The target is a DUF3168 domain-containing protein. The site is an exposed stretch of β-sheet with a neighboring helix and loop, where aromatic side chains lie among charged ones. The binder is an 86-residue minibinder whose first strand pairs with the edge of that sheet.

Target sequence: MTEAPYAALTPVQAAVYAALTSDLLLTDMITGVFDDVPEDVVRPYVAFGESTETPDNAHGQFGRETVLTLDIWSEYGGFAEANAIAFRLNELLDQQPLVITGCRHVYTAFEFAATFRDPDKPDLRHAFTRFRIVTSKE

Starting binder: SGITIMMRLPDPDGQVVDFVLESDGEIDHPEIKRLVRDFVAIMASGKVSQEERERALKDHQEKVRELFKRDPELKRQLVESYERNR

The two are predicted to dock like this:
């Protein structure tokens, strides 16, 4: 059995996880931050969504560019809860430093967040936020 | 119910503008409604690739840039709406 807690997350994802779960305001707003969401999860929560990594996207940079999506799921009737969580994620990550194992953090940039009523489960509000995270060799 | 988008738009002059678009917000604007609904339809679809989503984001940003050039007062109102939601 592997005892490495980071086996399921990339170094970038692990850094984001640490930044989010160490914030008392955010952790008071949600039940957890998940990569693999439990079947009986209690809302609201944040989950890692789709992530893409481009190994050579820099014009003169030698590094990687990660596009990271964070999903927010809420049962609050209306968008206020999901939007508040999305704003806190932006405050914690946009233009904020990350400590990433094995590489130098260059920057994190917020791109967008969209909040809408889930088309499959109309009681749910779904939001997703998208960040661009640029790293380089140490 | 409606759709809310918070978005960052890099200006060609190097400035960054953060704003909110709402399909059913206080500002009743047909082009905004169309932009917001078209964008989320692509982004929320399980049937599009990440390449298609990236292209949709860039296309959406261009359309918003052109709208803001045509209507600077609208730009100001949407930026103010973002600041109220902070």
């Amino acid at each position: 059995m592997t005892e490495a807690p980071y086996a399921a997350l990339t170094p970038v994802q692990a850094a984001v996880y640490a930044a989010l779960t160490s914030d008392l305001l955010l952790t008071d707003m949600i039940t957890g931050v998940f990569d693999d969401v439990p079947e009986d999860v209690v809302r609201p929560y944040v989950a890692f969504g789709e992530s893409t990594e481009t190994p050579d996207n820099a014009h003169g940079q030698f590094g990687r560019e990660t596009v990271l999506t964070l999903d927010i799921w809420s049962e609050y009737g209306g968008f206020a809860e999901a939007n508040a969580i999305a704003f806190r994620l932006n405050e914690l990550l946009d233009q904020q430093p990350l400590v990433i194992t094995g590489c130098r953090h260059v920057y994190t940039a917020f791109e967008f967040a969209a909040t809408f009523r889930d088309p499959d489960k109309p009681d749910l509000r779904h939001a997703f936020t998208r960040f661009r995270i640029v790293t380089s060799k140490e | 119910s409606g759709i809310t988008i918070m978005m960052r738009l890099p200006d060609p002059d190097g400035q960054v503008v953060d704003f909110v678009l709402e399909s059913d917000g206080e500002i009743d604007h047909p082009e905004i409604k169309r932009l917001v609904r078209d964008f989320v339809a692509i982004m929320a679809s399980g049937k599009v690739s990440q390449e298609e989503r990236e292209r949709a984001l860039k296309d959406h940003q261009e359309k918003v840039r052109e709208l803001f050039k045509r209507d600077p007062e609208l730009k100001r109102q949407l930026v103010e709406s973002y600041e109220r939601n902070r």

All structures and binding outcomes here are computed from models of the complex, not measured. Each round alters the working design, the best one so far, and is compared with it.

## Round 1: M43L/A44V

In the binder's first helix, Met43 touches target Phe112 and Phe128, and Ala44 touches target Phe116. What is M43L/A44V likely to do to binding?

Result: Likely nothing, by prediction, so neither is kept. Leu43 holds Phe112 but loses Phe128, while Val44 still meets Phe116. This patch seems to tolerate modest hydrophobic exchanges.

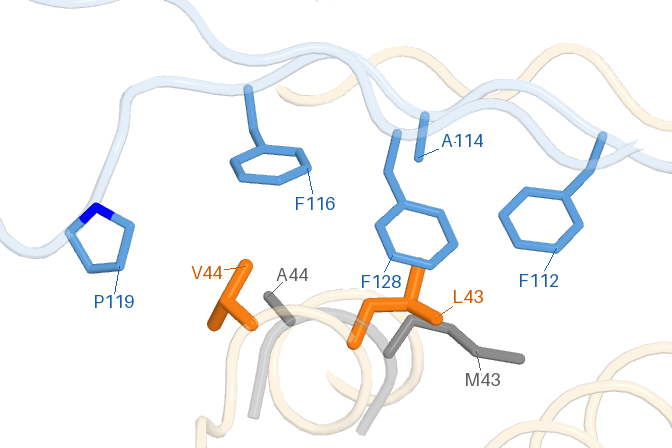
M43L/A44V near target Phe112, Phe116 and Phe128, with old side chains gray, new ones orange and target residues blue. In every panel, a dashed line is a polar contact in that particular model; the text follows the consensus of the predictions, so the two can differ.

## Round 2: F39Y

Binder Phe39, in the same helix, rests against target Phe112. Is F39Y a good or bad idea for binding?

Result: A bad idea; predicted binding drops sharply, and Phe39 stays. The variant cannot be placed reliably, so its contacts are unknown. Burying a hydroxyl without a partner may be the cost.

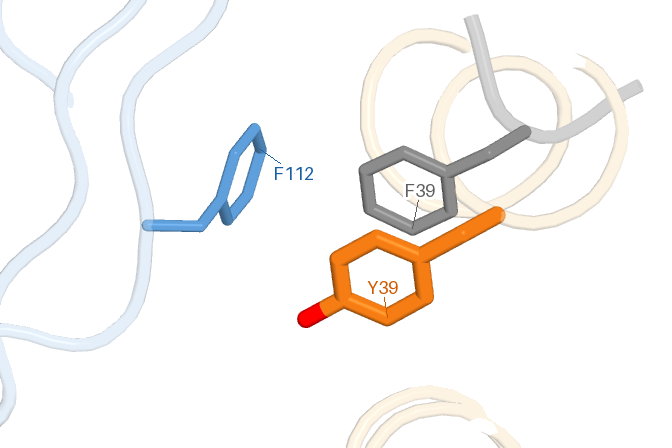
F39Y beside target Phe112.

## Round 3: R53K

Arg53, in the binder's second helix, forms a salt bridge with target Glu50. Does binding go down after R53K?

Result: No, it is predicted to go up, and R53K is kept. Lysine preserves the bridge, binder Ala44 shifts from target Phe116 to Phe128, and binder Leu57 gains target Glu111. The smaller cation may let the helices settle better.

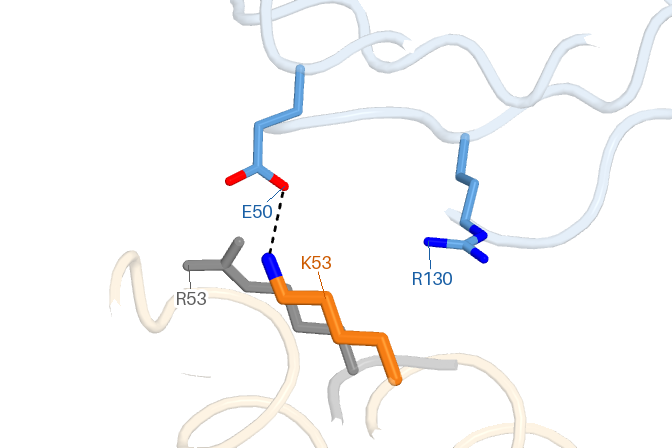
R53K near target Glu50 and Arg130.

## Round 4: M7W

Met7, on the binder's first strand, lies against target Phe112. Is the M7W variant stronger or weaker than the working design?

Result: Weaker in the model, so Met7 stays. Trp7 still meets Phe112, and nearby strand residues even gain contacts. The contacts do not explain the loss, though a rigid indole may fit less easily than flexible methionine.

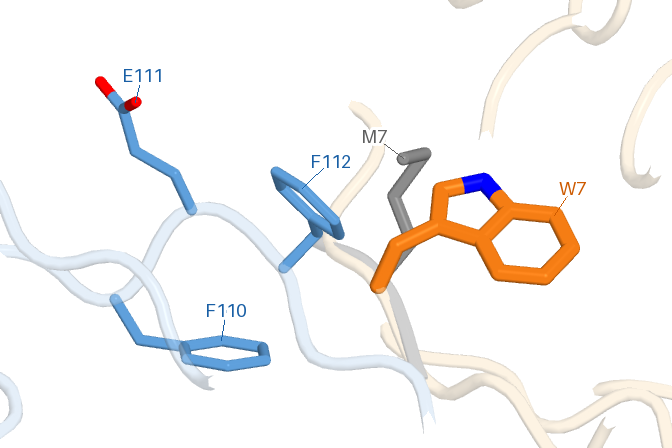
M7W with target Phe110, Glu111 and Phe112.

## Round 5: M6W

Next door, binder Met6 touches target Phe87 and Ala113, pairing backbones with the latter. Which better describes the M6W variant, a stronger binder or a weaker one?

Result: A stronger binder, as computed, and it becomes the working design. Trp6 keeps those contacts and adds target Asn83. Binder Leu57 moves from target Glu111 to Phe112, and binder Glu54 no longer sits near the like-charged Glu111. Either broader packing or reduced repulsion could account for the gain.

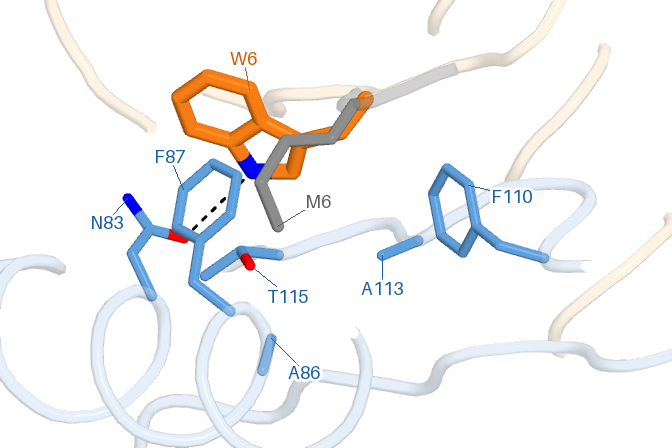
M6W among target Asn83, Phe87 and Ala113.

## Round 6: R86Y

The binder's C-terminal Arg86 leans on target Phe87. What is R86Y likely to do to binding?

Result: Diminish it, the model predicts, so Arg86 stays. Tyr86 also touches Phe87, and binder Trp6 gains target Asn90 and Phe110. However, binder Glu54 again approaches target Glu111, and that repulsion may outweigh the added packing.

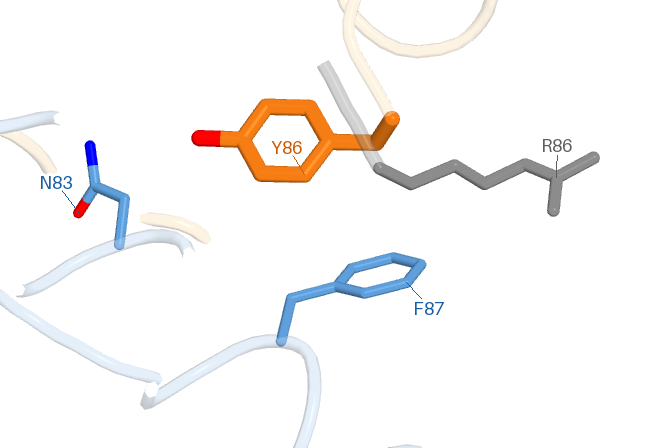
R86Y near target Asn83 and Phe87.

## Round 7: W6M/D18Y

Binder Trp6 touches target Asn83, Phe87 and Ala113, while Asp18, on the binder's second strand, has no steady partner. Is W6M/D18Y a good or bad idea?

Result: A good idea; predicted affinity rises, and both substitutions carry forward. Met6 gives up Asn83 and touches target Phe110. Tyr18 lies against target Phe110 and Asp94 and hydrogen-bonds to the latter. Replacing a negative charge with a donor near an aspartate plausibly helps, but this round cannot separate the two substitutions.

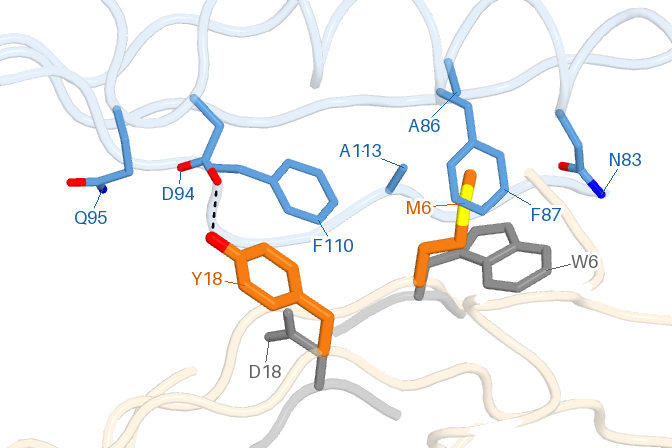
W6M/D18Y with target Phe87, Asp94, Phe110 and Ala113.

## Round 8: L57F

Leu57, in the binder's second helix, now touches target Glu111. Is the L57F variant stronger or weaker than the working design?

Result: Neither; it is predicted to be about on par, and Leu57 stays. The ring adds target Phe112, while binder Gln50 loses a hydrogen bond to target Arg130, so the changes may cancel.

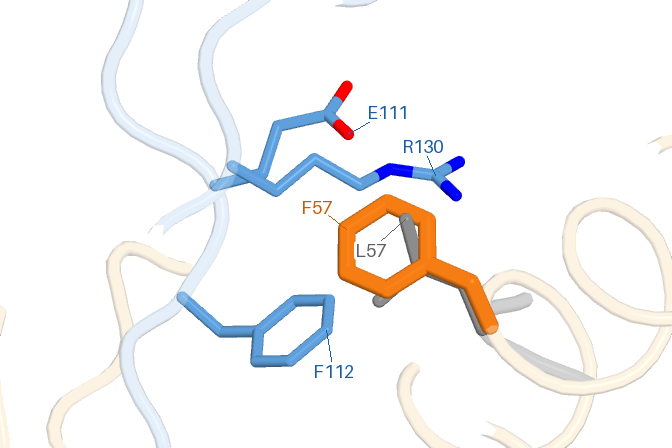
L57F near target Glu111, Phe112 and Arg130.

## Round 9: I5F

Ile5, on the binder's pairing strand, only grazes target Phe112, Ala113 and Ala114. Does I5F make a stronger binder or a weaker one?

Result: A stronger one, by prediction, and I5F is kept. Phe5 settles against Phe112, probably filling space that isoleucine leaves open. Binder Thr4 gains a hydrogen bond to target Asn83 and binder Val40 reaches target Ala114, though binder Gln50 loses its bond to target Arg130.

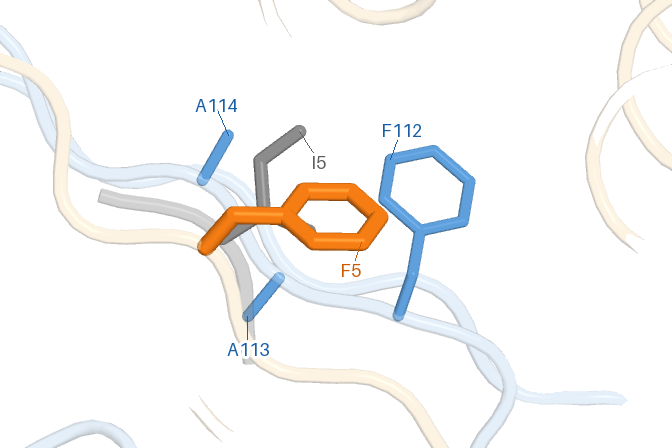
I5F beside target Phe112, Ala113 and Ala114.

## Round 10: G2E

Gly2, in the binder's N-terminal loop, skims target Phe79, Thr115, Phe116 and Arg117. What is G2E likely to do to binding?

Result: Likely nothing, according to the model, so Gly2 stays. Glu2 rests on Phe79, but a contact from a presumably mobile chain end may be worth little.

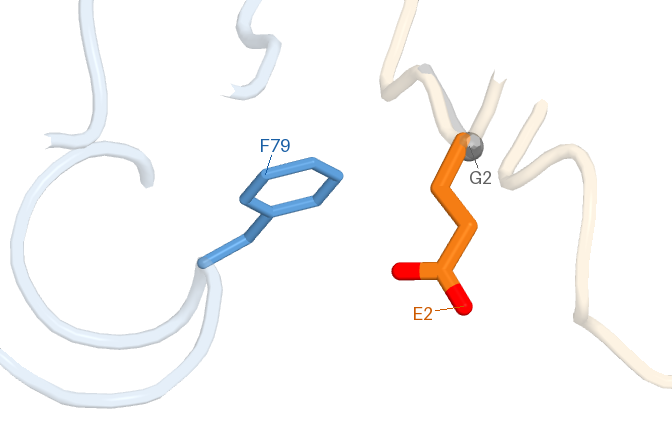
G2E beside target Phe79.

## Round 11: E54D

Glu54, in the binder's second helix, forms salt bridges with target Arg130 and Arg132. Is E54D a good or bad idea?

Result: Neither, really. Predicted binding holds steady, and Glu54 stays. Aspartate reaches the same arginines, suggesting that charge matters more than length here.

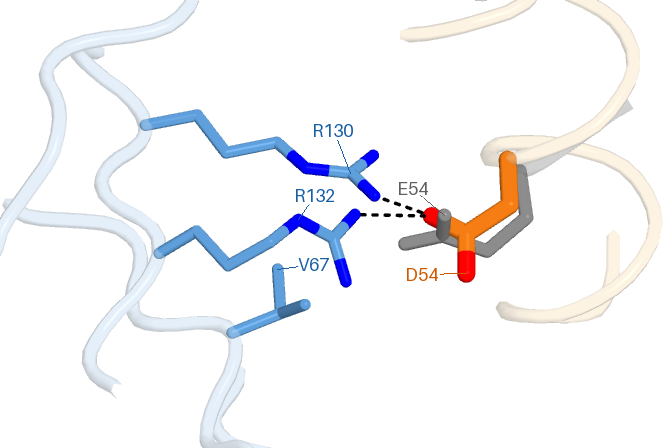
E54D with target Val67, Arg130 and Arg132.

## Round 12: M43F/R86K

Binder Met43 touches target Phe112, Phe128 and Arg130, and binder Arg86 touches target Phe87. Does binding go down after M43F/R86K?

Result: No, it is predicted to stay level, and neither is kept. Both new side chains retain those partners, although binder Ala44 loses Phe128. The ring apparently offers little over methionine.

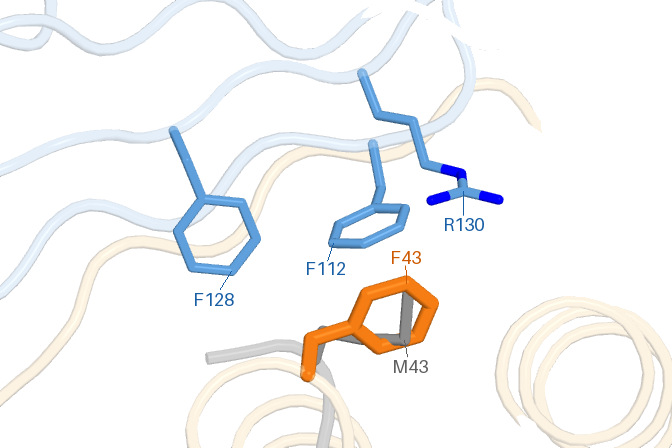
M43F among target Phe112, Phe128 and Arg130.

## Round 13: T4I

On the first strand, binder Thr4 hydrogen-bonds to target Asn83 and pairs backbones with target Thr115. Is the T4I variant stronger or weaker?

Result: Far weaker in the model, so Thr4 stays. Ile4 preserves the pairing and touches target Phe79 and Asn83, but its side chain cannot hydrogen-bond. Hydrophobic contact seems a poor substitute for the hydroxyl.

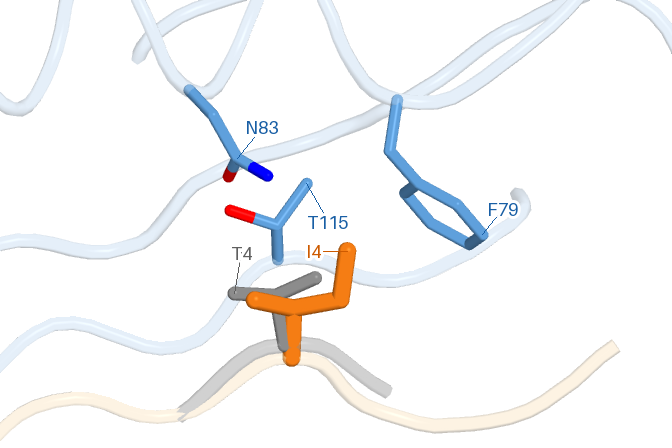
T4I near target Phe79, Asn83 and Thr115.

## Round 14: Y18F

Binder Tyr18 lies against target Phe110 and hydrogen-bonds to target Asp94. Which better describes the Y18F variant, a stronger binder or a weaker one?

Result: A weaker one, as computed, so Tyr18 stays. The ring leaves those partners for target Asn83 and Phe87, suggesting that the hydroxyl anchors it at Asp94.

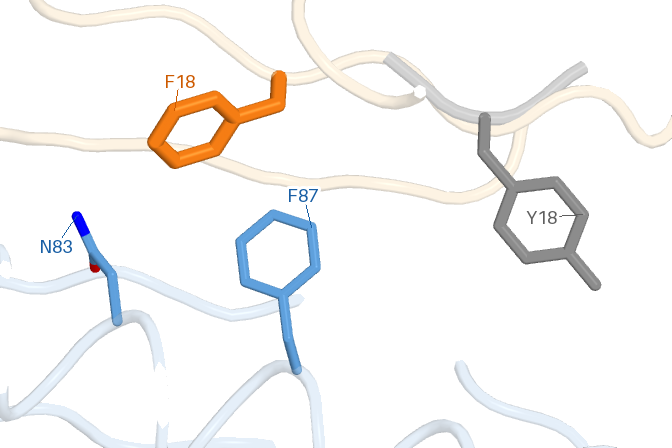
Y18F near target Asn83 and Phe87, with the old binder laid onto the new pose.

## Round 15: R8Y

Arg8, on the binder's first strand, forms a salt bridge with target Asp94, touches target Phe110 and pairs backbones with target Glu111. What is R8Y likely to do to binding?

Result: Greatly diminish it, the model predicts, so Arg8 stays. Tyr8 keeps Phe110 and the pairing, but the bridge disappears, and binder Tyr18 loses both Asp94 and Phe110. Arginine probably organizes this corner as well as supplying charge.

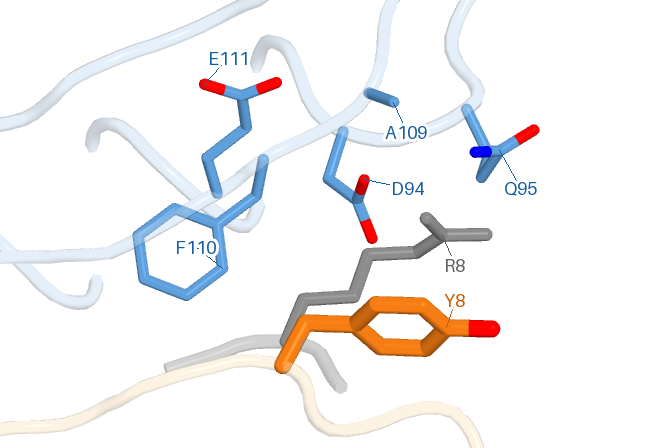
R8Y with target Asp94, Phe110 and Glu111.

## Round 16: Q50T

Gln50, in the binder's second helix, hydrogen-bonds to target Glu50 and touches target Thr52. Is Q50T a good or bad idea?

Result: Neither; computed binding holds steady, and Gln50 stays. Threonine loses the bond and merely brushes Thr52, so these contacts appear dispensable.

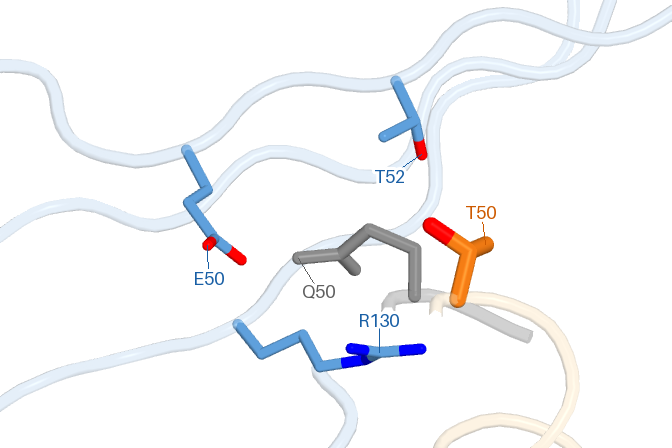
Q50T near target Glu50, Thr52 and Arg130.

## Round 17: T4N/M6Y

Binder Thr4 bonds to target Asn83, and binder Met6 touches target Asn83, Phe87 and Phe110. Does binding go down after T4N/M6Y?

Result: Yes, predicted binding goes down, and neither is kept. Asn4 trades Asn83 for target Phe79, Tyr6 hydrogen-bonds to the backbone of target Ala86, and binder Tyr18 loses Phe110. A cost from losing threonine's bond would agree with T4I, but either substitution could be responsible.

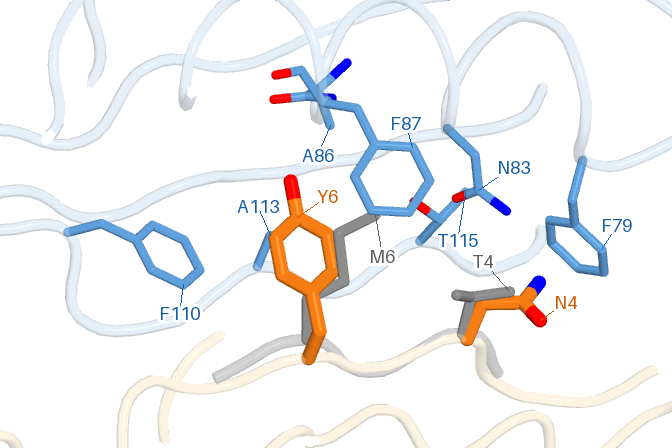
T4N/M6Y among target Phe79, Asn83, Ala86 and Phe87.

## Round 18: Y18I/A44G

Binder Tyr18 engages target Asp94 and Phe110, while binder Ala44 touches target Phe128. Is the Y18I/A44G variant stronger or weaker than the working design?

Result: Far weaker, by prediction, and neither is kept. Ile18 scarcely reaches target Asn90 and Phe110, and Gly44 hardly meets Phe128. Both losses may contribute, and glycine may also loosen the helix.

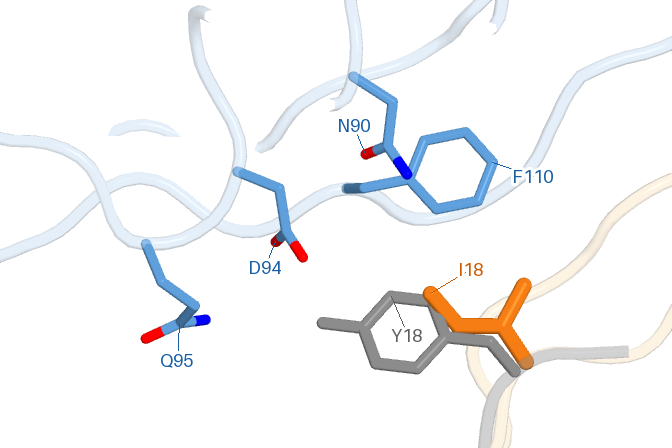
Y18I near target Asn90, Asp94 and Phe110.

## What does this target want?

The best design overall carries I5F/D18Y/R53K. It is predicted to bind far better than the start, with a confidently modelled interface.

Final binder: SGITFMMRLPDPDGQVVYFVLESDGEIDHPEIKRLVRDFVAIMASGKVSQEEKERALKDHQEKVRELFKRDPELKRQLVESYERNR

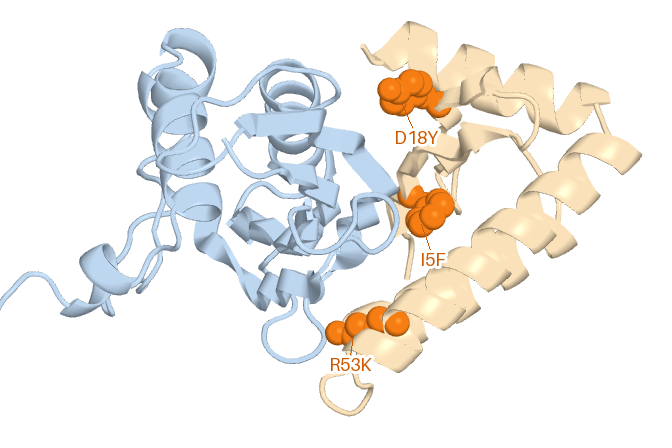
The final complex, with the target pale blue, the binder pale orange and side chains that differ from the start as orange spheres.

The predictions favor a binder strand whose positions 4, 6 and 8 pair with the backbone of target Thr115, Ala113 and Glu111. Specific polar partners accompany it: binder Thr4 for target Asn83, and binder Arg8 and Tyr18 for target Asp94.

Around target Phe112, they favor a hydrophobic cluster of binder Phe5, Met7, Phe39 and Met43, with some latitude at 43. Binder position 6 accepts methionine or tryptophan against target Phe87. On the binder's second helix, lysine at 53 suits target Glu50, and either acidic residue at 54 suits target Arg130 and Arg132. The substitutions tried at binder positions 2, 50 and 57 matter little.

The predictions disfavor removing the hydroxyl at binder position 4 or 18, putting tyrosine in place of Arg8, Phe39 or Arg86, and enlarging Met7 to tryptophan.